The target is a putative pterin-4-alpha-carbinolamine dehydratase from bacteria.

Target sequence: MTAQELAQQHCTPQKGAHKRLSGETLAKHLLTVPGWIEADNHIAKDFQFTDYEQVVGFVNQVAALATAEDHHPDIMFGFNRVRIVFTTHSVRGVSMNDLICAARIEAMRSA

Starting nanobody, numbered sequentially along the chain: QVQLQESGGGLVQAGGSLRLSCAASGTIRRILFAGWYRQAPGKERELVAGITSSGIPAYADSVKGRFTISRDNAKNTVYLQMNSLKPEDTAVYYCAVVAIDRSSGGFMNQYWGQGTQVTVSS

A model of the two together, with the target as the first chain:
Amino acid sequence: MTAQELAQQHCTPQKGAHKRLSGETLAKHLLTVPGWIEADNHIAKDFQFTDYEQVVGFVNQVAALATAEDHHPDIMFGFNRVRIVFTTHSVRGVSMNDLICAARIEAMRSA
Amino acid sequence: QVQLQESGGGLVQAGGSLRLSCAASGTIRRILFAGWYRQAPGKERELVAGITSSGIPAYADSVKGRFTISRDNAKNTVYLQMNSLKPEDTAVYYCAVVAIDRSSGGFMNQYWGQGTQVTVSS
Repeated sequence: MTAQELAQQHCTPQKGAHKRLSGETLAKHLLTVPGWIEADNHIAKDFQFTDYEQVVGFVNQVAALATAEDHHPDIMFGFNRVRIVFTTHSVRGVSMNDLICAARIEAMRSA
Repeated sequence: QVQLQESGGGLVQAGGSLRLSCAASGTIRRILFAGWYRQAPGKERELVAGITSSGIPAYADSVKGRFTISRDNAKNTVYLQMNSLKPEDTAVYYCAVVAIDRSSGGFMNQYWGQGTQVTVSS
């Protein structure tokens, strides 16, 4: 599945351990969204900006996406940096929802 | 400053083997994820293989069983062993890593190599 195809999908309720991605399956998905890594059952990426106005703009775009998909990241940001962290609590790890949102964020920045 | 040095590309006949290397230099403290991608003329860049910080590999279906990714953490180097090469494997191969360097304060940076040409003749 390409990053573009993944970015066209929508988040859906993820229930049960079989929805959790791990091992080679998760590593293969991370290849489709360069810059994202897995740590401690979360996926994360850091983004760099030139000023705080760009940071706030990006944070608001991500928040709007999260609201639309009903799947929400933790967002940490400062003057010129943003960290986006996704996980899926219902599977106690990473699910396709996390990868879909990562791909959508990448598509936002490619346009 | 971090740089990636790719090497090991070249011309090989079908059925042959090549080993690509991607050496990270400069102030790299830790590689968190590394991957190989390739782009053939007129085509989009596609994933080839990746490896996690704990050494878990993943492969595109087109190369699984023929290619092996590995890493040497002491040398900050990632390898791609390519066996049973086919003309369809002809492309520029790019190394990409996500890493923390000594000066970043924990910031995760993404780095790309310049690419190395692999040409497989029939």

The structures and binding effects described here may be plausible, but all are computed and none is measured.

## Mutant 1: P57S

P57, in the binder's CDR2, only grazes the target's E24. P57S is likely neutral for binding relative to the template, meaning the best design so far, which here is the starting nanobody. Serine makes the same faint contact, so there seems little to gain or lose. The template keeps its proline.

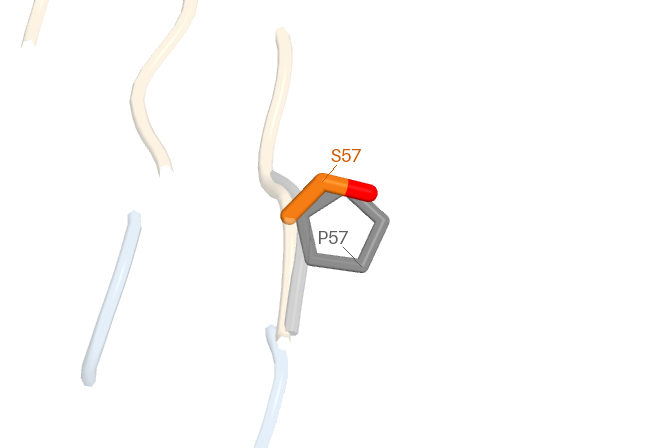
P57S, with the old side chain in gray and the new one in orange; target residues, blue in these close-ups, are too distant to be drawn here. Throughout, dashed lines are the polar contacts of just the one model drawn; the description keeps to bonds found in a majority of the models.

## Mutant 2: P57N + V98K

This mutant pairs another substitution at P57 with one at V98, a CDR3 residue resting on the target's G35 and I37. Its predicted grip is far looser than before.

N57 brushes target A27, while K98 stays against I37 and hydrogen-bonds to the G35 backbone. The pose shifts: the binder's R30 and T52 reach target D40 and E38, but its F33 leaves L30 and L31, and its Y37 loses a hydrogen bond to the L31 backbone. A long, charged lysine may fit poorly here, though the two substitutions cannot be separated. Neither is kept.

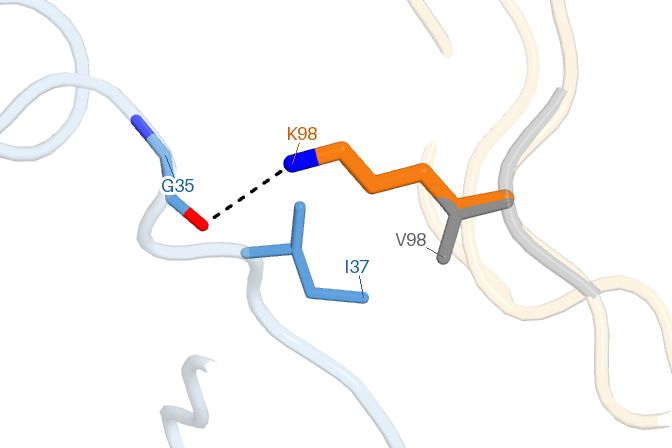
V98K by target G35 and I37, with the old binder laid onto the new pose.

## Mutant 3: L32R + P57I

The binder's L32, in CDR1, lies against target I37, and P57 skims target E24. With L32R + P57I, predicted binding drops sharply. Both new side chains keep those contacts, yet the binder's F33 comes off target L30 and its Y37 no longer rests on L31. Arginine's charge is a plausible mismatch for a hydrophobic neighbor, but I57 could share the blame. The template stands.

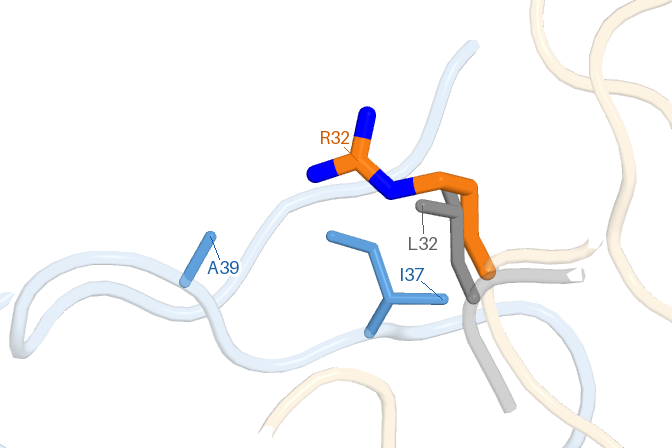
L32R near target I37 and A39.

## Mutant 4: M108E

M108, in CDR3, nestles against the target's I37, A44, K45 and D46, and its backbone hydrogen-bonds to D46. M108E likely makes a far looser binder. No reliable pose emerges, so there are no new contacts to read. Presumably glutamate is a poor substitute for a greasy side chain beside I37, especially with the acidic D46 nearby. Methionine stays.

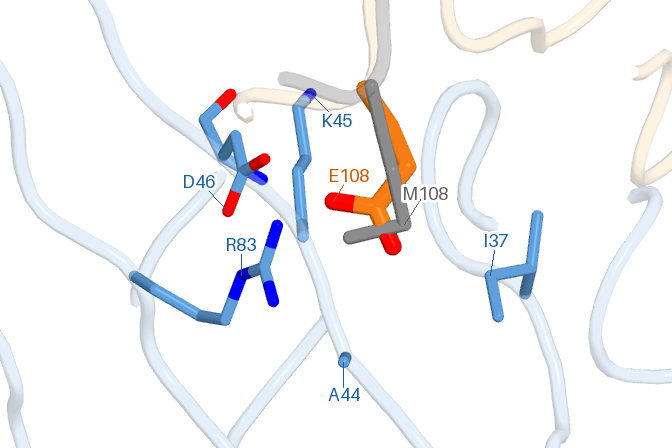
M108E laid onto the template's pose, among target I37, A44, K45, D46 and R83.

## Mutant 5: G106I

The binder's G106, also in CDR3, makes a backbone hydrogen bond to target R83. In silico, the G106I variant's affinity falls far below the template's. Again the complex cannot be placed with confidence. Glycine needs little room and allows backbone angles that isoleucine resists, and the loop may depend on either property. The substitution is dropped.

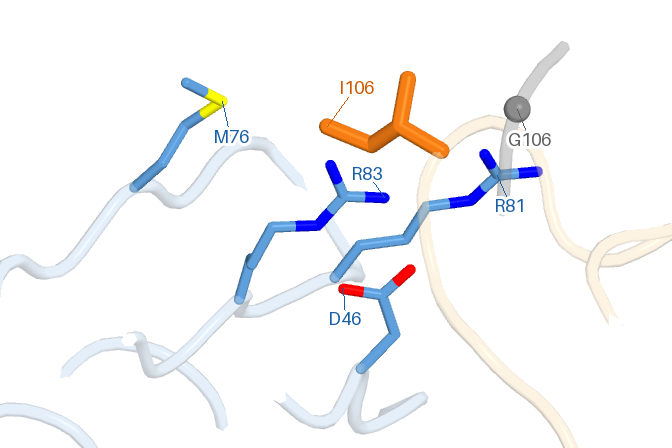
G106I laid onto the template's pose, near target D46, M76, R81 and R83.

## Mutant 6: V98I

V98I adds a single carbon to the binder side chain that sits on target G35 and I37. It is likely very detrimental to binding.

I98 keeps both contacts, and the binder's A58 gains one with target L31. However, binder F33 loses target L30, and binder Y37 loses both its packing and its hydrogen bond at L31. Position 98 appears so closely fitted that even a little extra bulk unsettles the neighboring contacts. The template retains valine.

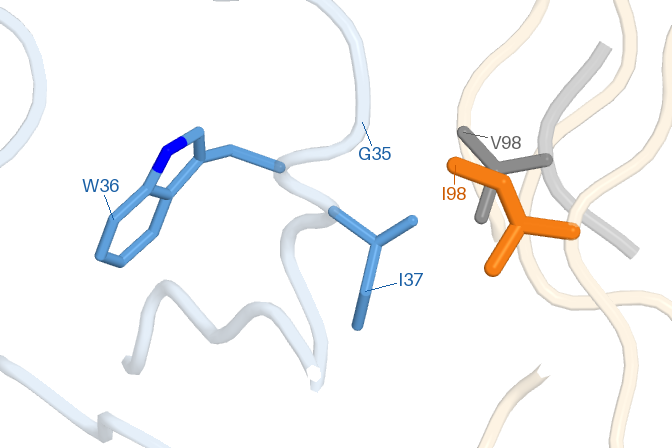
V98I beside target G35, W36 and I37.

## Mutant 7: Q110L

Q110, in CDR3, lies on the target loop formed by P34 and G35. The Q110L variant's modelled grip is tighter than before. Leucine touches the same residues, so the gain probably comes from a better chemical match: a proline ring offers a nonpolar surface, which a compact hydrocarbon side chain covers more favorably than an amide. This mutant becomes the template.

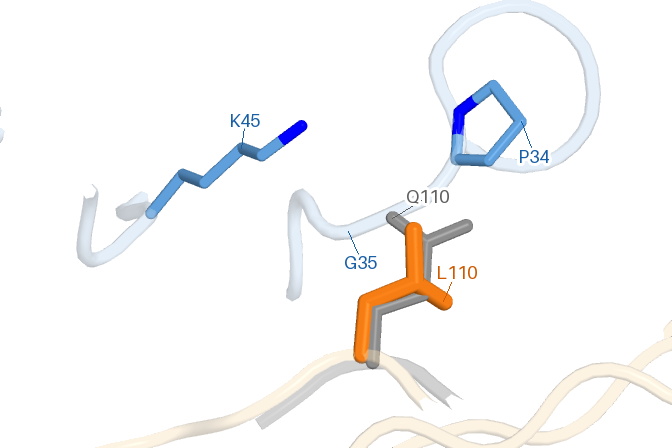
Q110L with target P34, G35 and K45.

## Mutant 8: Y59D + F107M

The binder's Y59, in CDR2, lightly touches target E24 and K28, while F107, in CDR3, spreads over target D46, F47, Q48 and R81. With Y59D + F107M, predicted binding goes down.

M107 keeps the same partners, but D59 puts a negative charge close to E24. The binder's K64 loses its salt bridge to E24 and its W112 leaves target P34, although its T52 settles onto A27. Charge repulsion or the missing aromatic ring could be responsible, and this pair alone cannot say which. Neither substitution is carried forward.

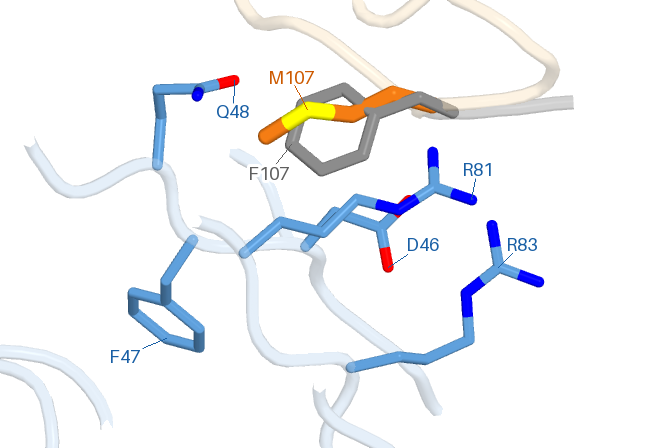
F107M among target D46, F47, Q48, R81 and R83.

## Mutant 9: L32F + T52V

Binder L32 rests on target I37, and T52, in CDR2, has only slight contact with target A27. L32F + T52V likely loosens binding a great deal.

F32 stays on I37, V52 sits more firmly on A27, and the binder's S53 gains a hydrogen bond to the target's E38 backbone. Meanwhile, binder F33 and Y37 lose their packing on target L30 and L31, as they did in mutant 3. Both mutants enlarge residue 32, which hints at crowding, but neither changes it alone. The template is unchanged.

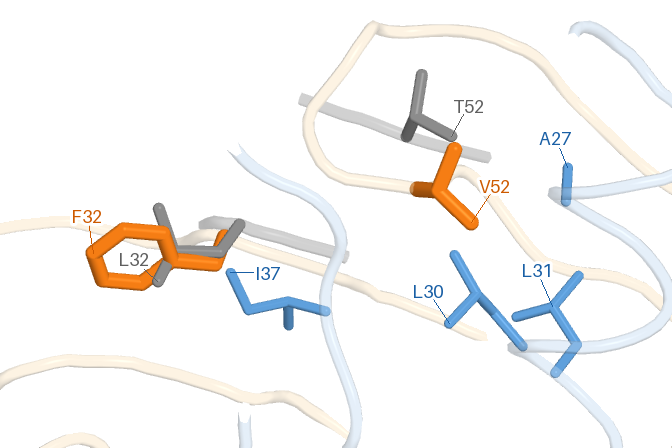
L32F + T52V with target A27, L30, L31 and I37.

## Mutant 10: V98P

V98P places a ring where the binder's valine meets target G35 and I37. The variant's computed affinity declines steeply. P98 holds the same contacts and binder F33 even gains one with I37, so the contacts do not explain the loss. Proline lacks a backbone NH and may distort the base of CDR3. Taken with lysine and isoleucine, it suggests a site that needs valine's particular shape, and valine remains.

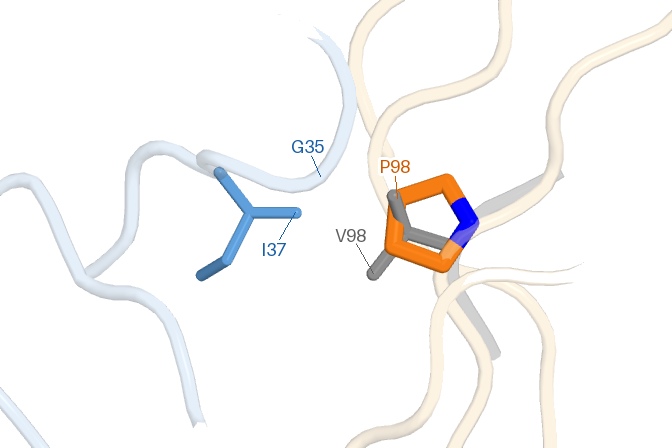
V98P against target G35 and I37.

## Mutant 11: I56Y

I56, in CDR2, leans on the target's G23. I56Y is likely detrimental to binding. Tyrosine also leans on G23, and binder T52 gains contact with target A27, so no lost interaction accounts for the result. The larger ring may simply sit less comfortably at the start of the target's helix. Isoleucine is retained.

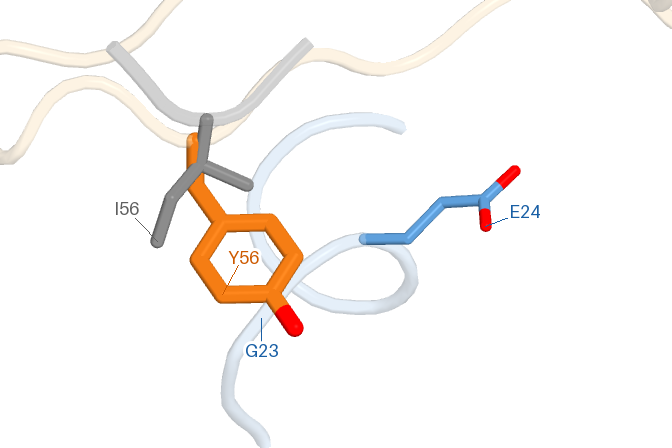
I56Y near target G23 and E24.

## Mutant 12: F107D

F107D swaps the binder's aromatic ring on target D46, F47, Q48 and R81 for a short acid. Its predicted grip is looser than the template's.

D107 forms a salt bridge with R81, and the binder's M108 and N109 gain hydrogen bonds to Q48. But the ring's broad contact is gone, binder S104 loses a backbone hydrogen bond to R81, and the new carboxylate sits close to that of D46. That repulsion probably undercuts the salt bridge. F107D is set aside.

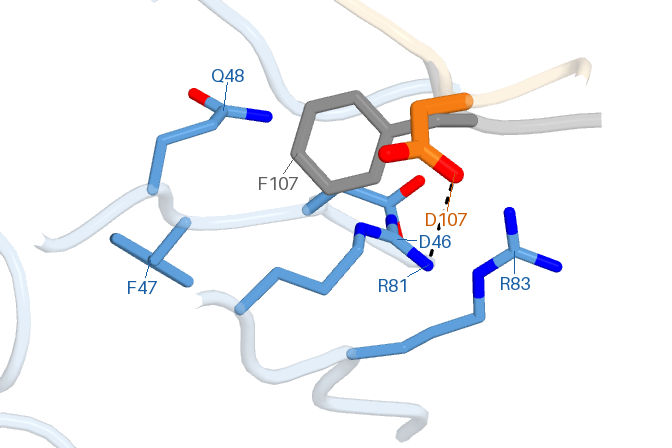
F107D among target D46, F47, Q48, R81 and R83.

## Mutant 13: F33Q

In the template, CDR1's F33 presses on L30 and L31 of the target's helix. With F33Q, predicted binding goes up.

Q33 touches target L31 and I37 and hydrogen-bonds to the backbone of W36, which a phenyl ring cannot do. CDR2 engages more fully too: T52 rests on target A27 and L31, and S53 bonds to the E38 backbone. The binder's Y37 and L47 give up packing on target L31 and T32, respectively. A slimmer side chain that satisfies a backbone polar group seems worth that trade. F33Q joins Q110L in the template.

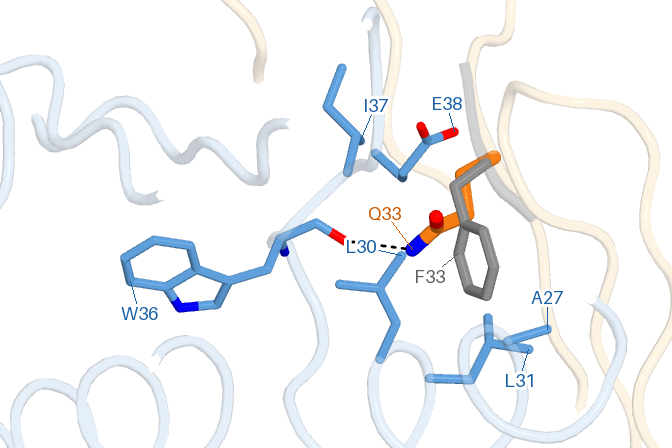
F33Q with target L30, L31, W36 and I37.

## Mutant 14: L110W

The binder's L110 covers target P34 and G35. L110W likely makes a looser binder. Tryptophan covers the same residues, but the framework's Y37 and W112 both lose contact with target P34. This spot seems to favor a nonpolar side chain only if it leaves room for its neighbors. Leucine stays.

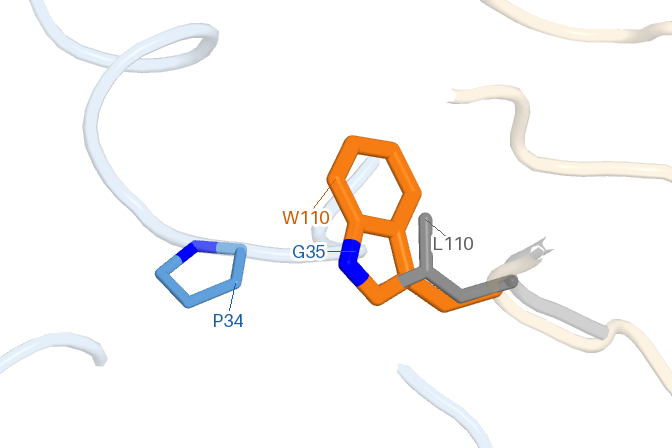
L110W over target P34 and G35.

## Mutant 15: S53K + F107E

Binder S53 hydrogen-bonds to the target's E38 backbone, and F107 lies across target D46, F47, Q48 and R81. In silico, the affinity of S53K + F107E is on par with the template's.

K53 trades the hydrogen bond for contact with target I37. E107 keeps only R81, now with a salt bridge, while binder N109 gains a hydrogen bond to Q48 and S104 loses its bond to R81. Glutamate's extra length may spare it aspartate's close approach to D46, though K53 could also be masking a cost. The template stays as it is.

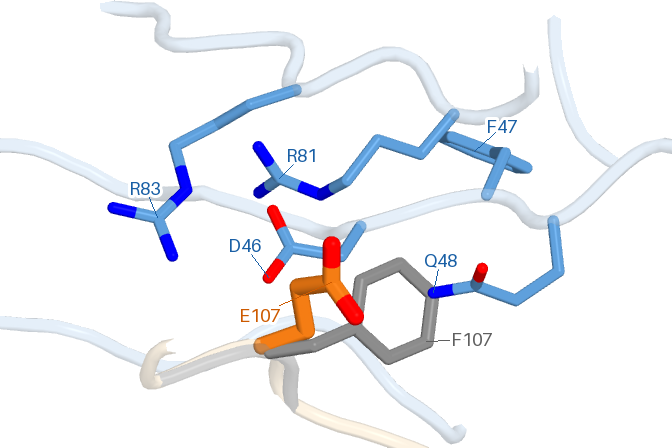
F107E among target D46, F47, Q48, R81 and R83.

## Mutant 16: Y59D

Here Y59D is made alone, replacing the binder tyrosine that brushes target E24 and K28. It is likely neutral for binding. D59 again sits near the like-charged E24, but its backbone hydrogen-bonds to K28, and the effects may cancel. This casts suspicion on F107M in mutant 8, although the template has since acquired F33Q. Y59D is not adopted.

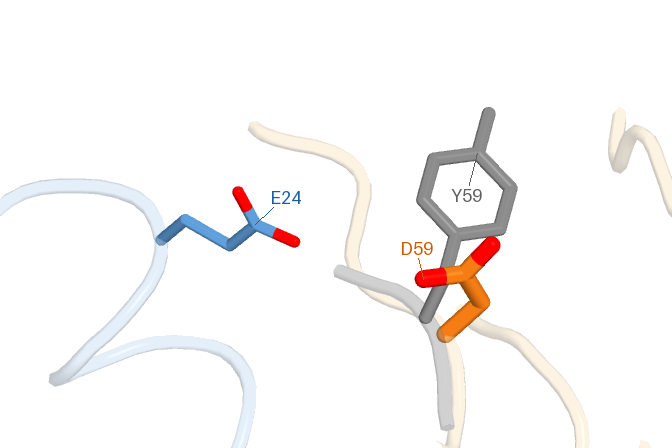
Y59D next to target E24.

## Mutant 17: A34M + F107W

A34, in CDR1, just reaches target L31, and the binder's F107 sits on target D46, F47, Q48 and R81. The A34M + F107W variant's predicted grip is tighter than before.

M34 makes no lasting contact with the target. W107 keeps D46 and R81 and moves from F47 and Q48 onto M76, V82 and R83, while binder M108 and N109 gain hydrogen bonds to Q48. A broad indole should suit the methionine and arginines on these strands. That makes it the likelier contributor, but M34 could act indirectly, and neither is tested alone. Both enter the template.

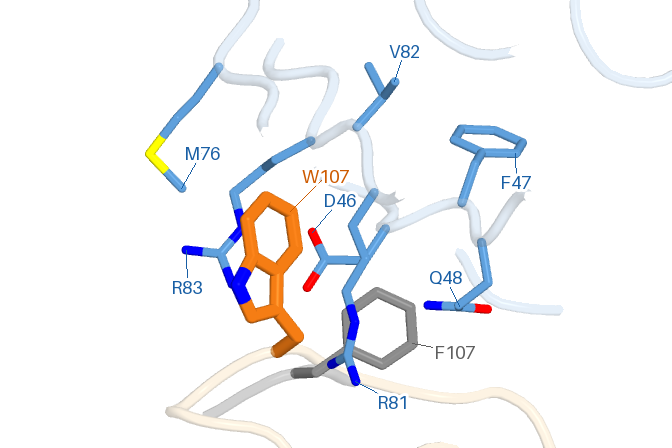
F107W with target D46, Q48, M76, R81, V82 and R83.

## Mutant 18: T52M

The binder's T52 now rests on target A27 and L31. T52M likely makes the binder neither tighter nor looser. Methionine reaches target L26, A27 and L30 but leaves L31, and binder S54 loses its hydrogen bond to target E38. The new hydrophobic contact seems to roughly offset those losses, so threonine is kept.

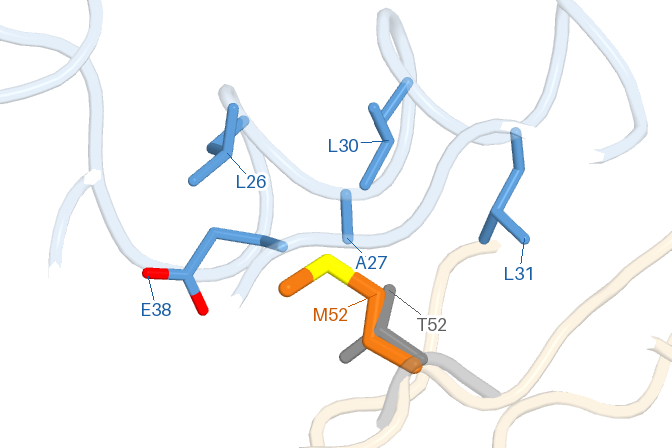
T52M with target L26, A27, L30, L31 and E38.

## Mutant 19: G50V

G50, in CDR2, makes only glancing contact with target L31. With G50V, predicted binding falls sharply. Valine packs against target A27 and L31, but the binder's Q33 and T52 both lose L31, and M108 loses its backbone hydrogen bond to target Q48. The space above glycine apparently lets the helix settle against the binder, and filling it displaces more useful contacts. Glycine stays.

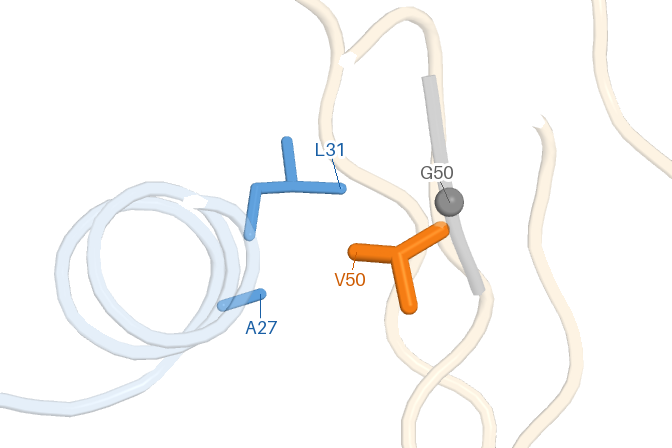
G50V against target A27 and L31.

## What the predictions favor

The best design overall is mutant 17, which carries F33Q + A34M + F107W + Q110L. It is predicted to bind far better than the starting nanobody, with a confidently modelled interface.

Its sequence: QVQLQESGGGLVQAGGSLRLSCAASGTIRRILQMGWYRQAPGKERELVAGITSSGIPAYADSVKGRFTISRDNAKNTVYLQMNSLKPEDTAVYYCAVVAIDRSSGGWMNLYWGQGTQVTVSS

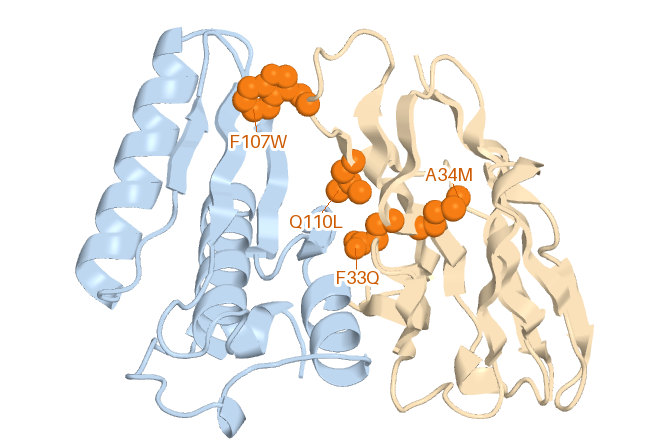
The final complex, with the target in pale blue, the binder in pale orange and the side chains that differ from the start as orange spheres.

At the target's helix, the predictions favor a close fit around A27 and L31. The binder does best with glycine at 50 to leave room, glutamine at 33 to reach the target's W36 backbone, and isoleucine rather than tyrosine at 56. Its Y37 hydrogen-bonds to the L31 backbone, and its D61 and K64 pair with target K28 and E24. Binder positions 52, 57 and 59 each tolerate a substitution without benefit.

Along the target's P34 to I37 stretch, the preference is for moderately sized nonpolar side chains: valine at binder position 98, leucine at 110 and probably leucine at 32. On the target's strands, the models favor glycine at binder position 106, methionine at 108 and a large aromatic at 107, with tryptophan, in the company of M34, faring best.

The changes to avoid are extra bulk at binder positions 50, 98, 106 and 110, proline at 98, and an acid close to the target's D46, whether aspartate at 107 or glutamate at 108. In these models, a new contact is seldom worth having if it pushes neighboring binder residues off the target's L31 or P34.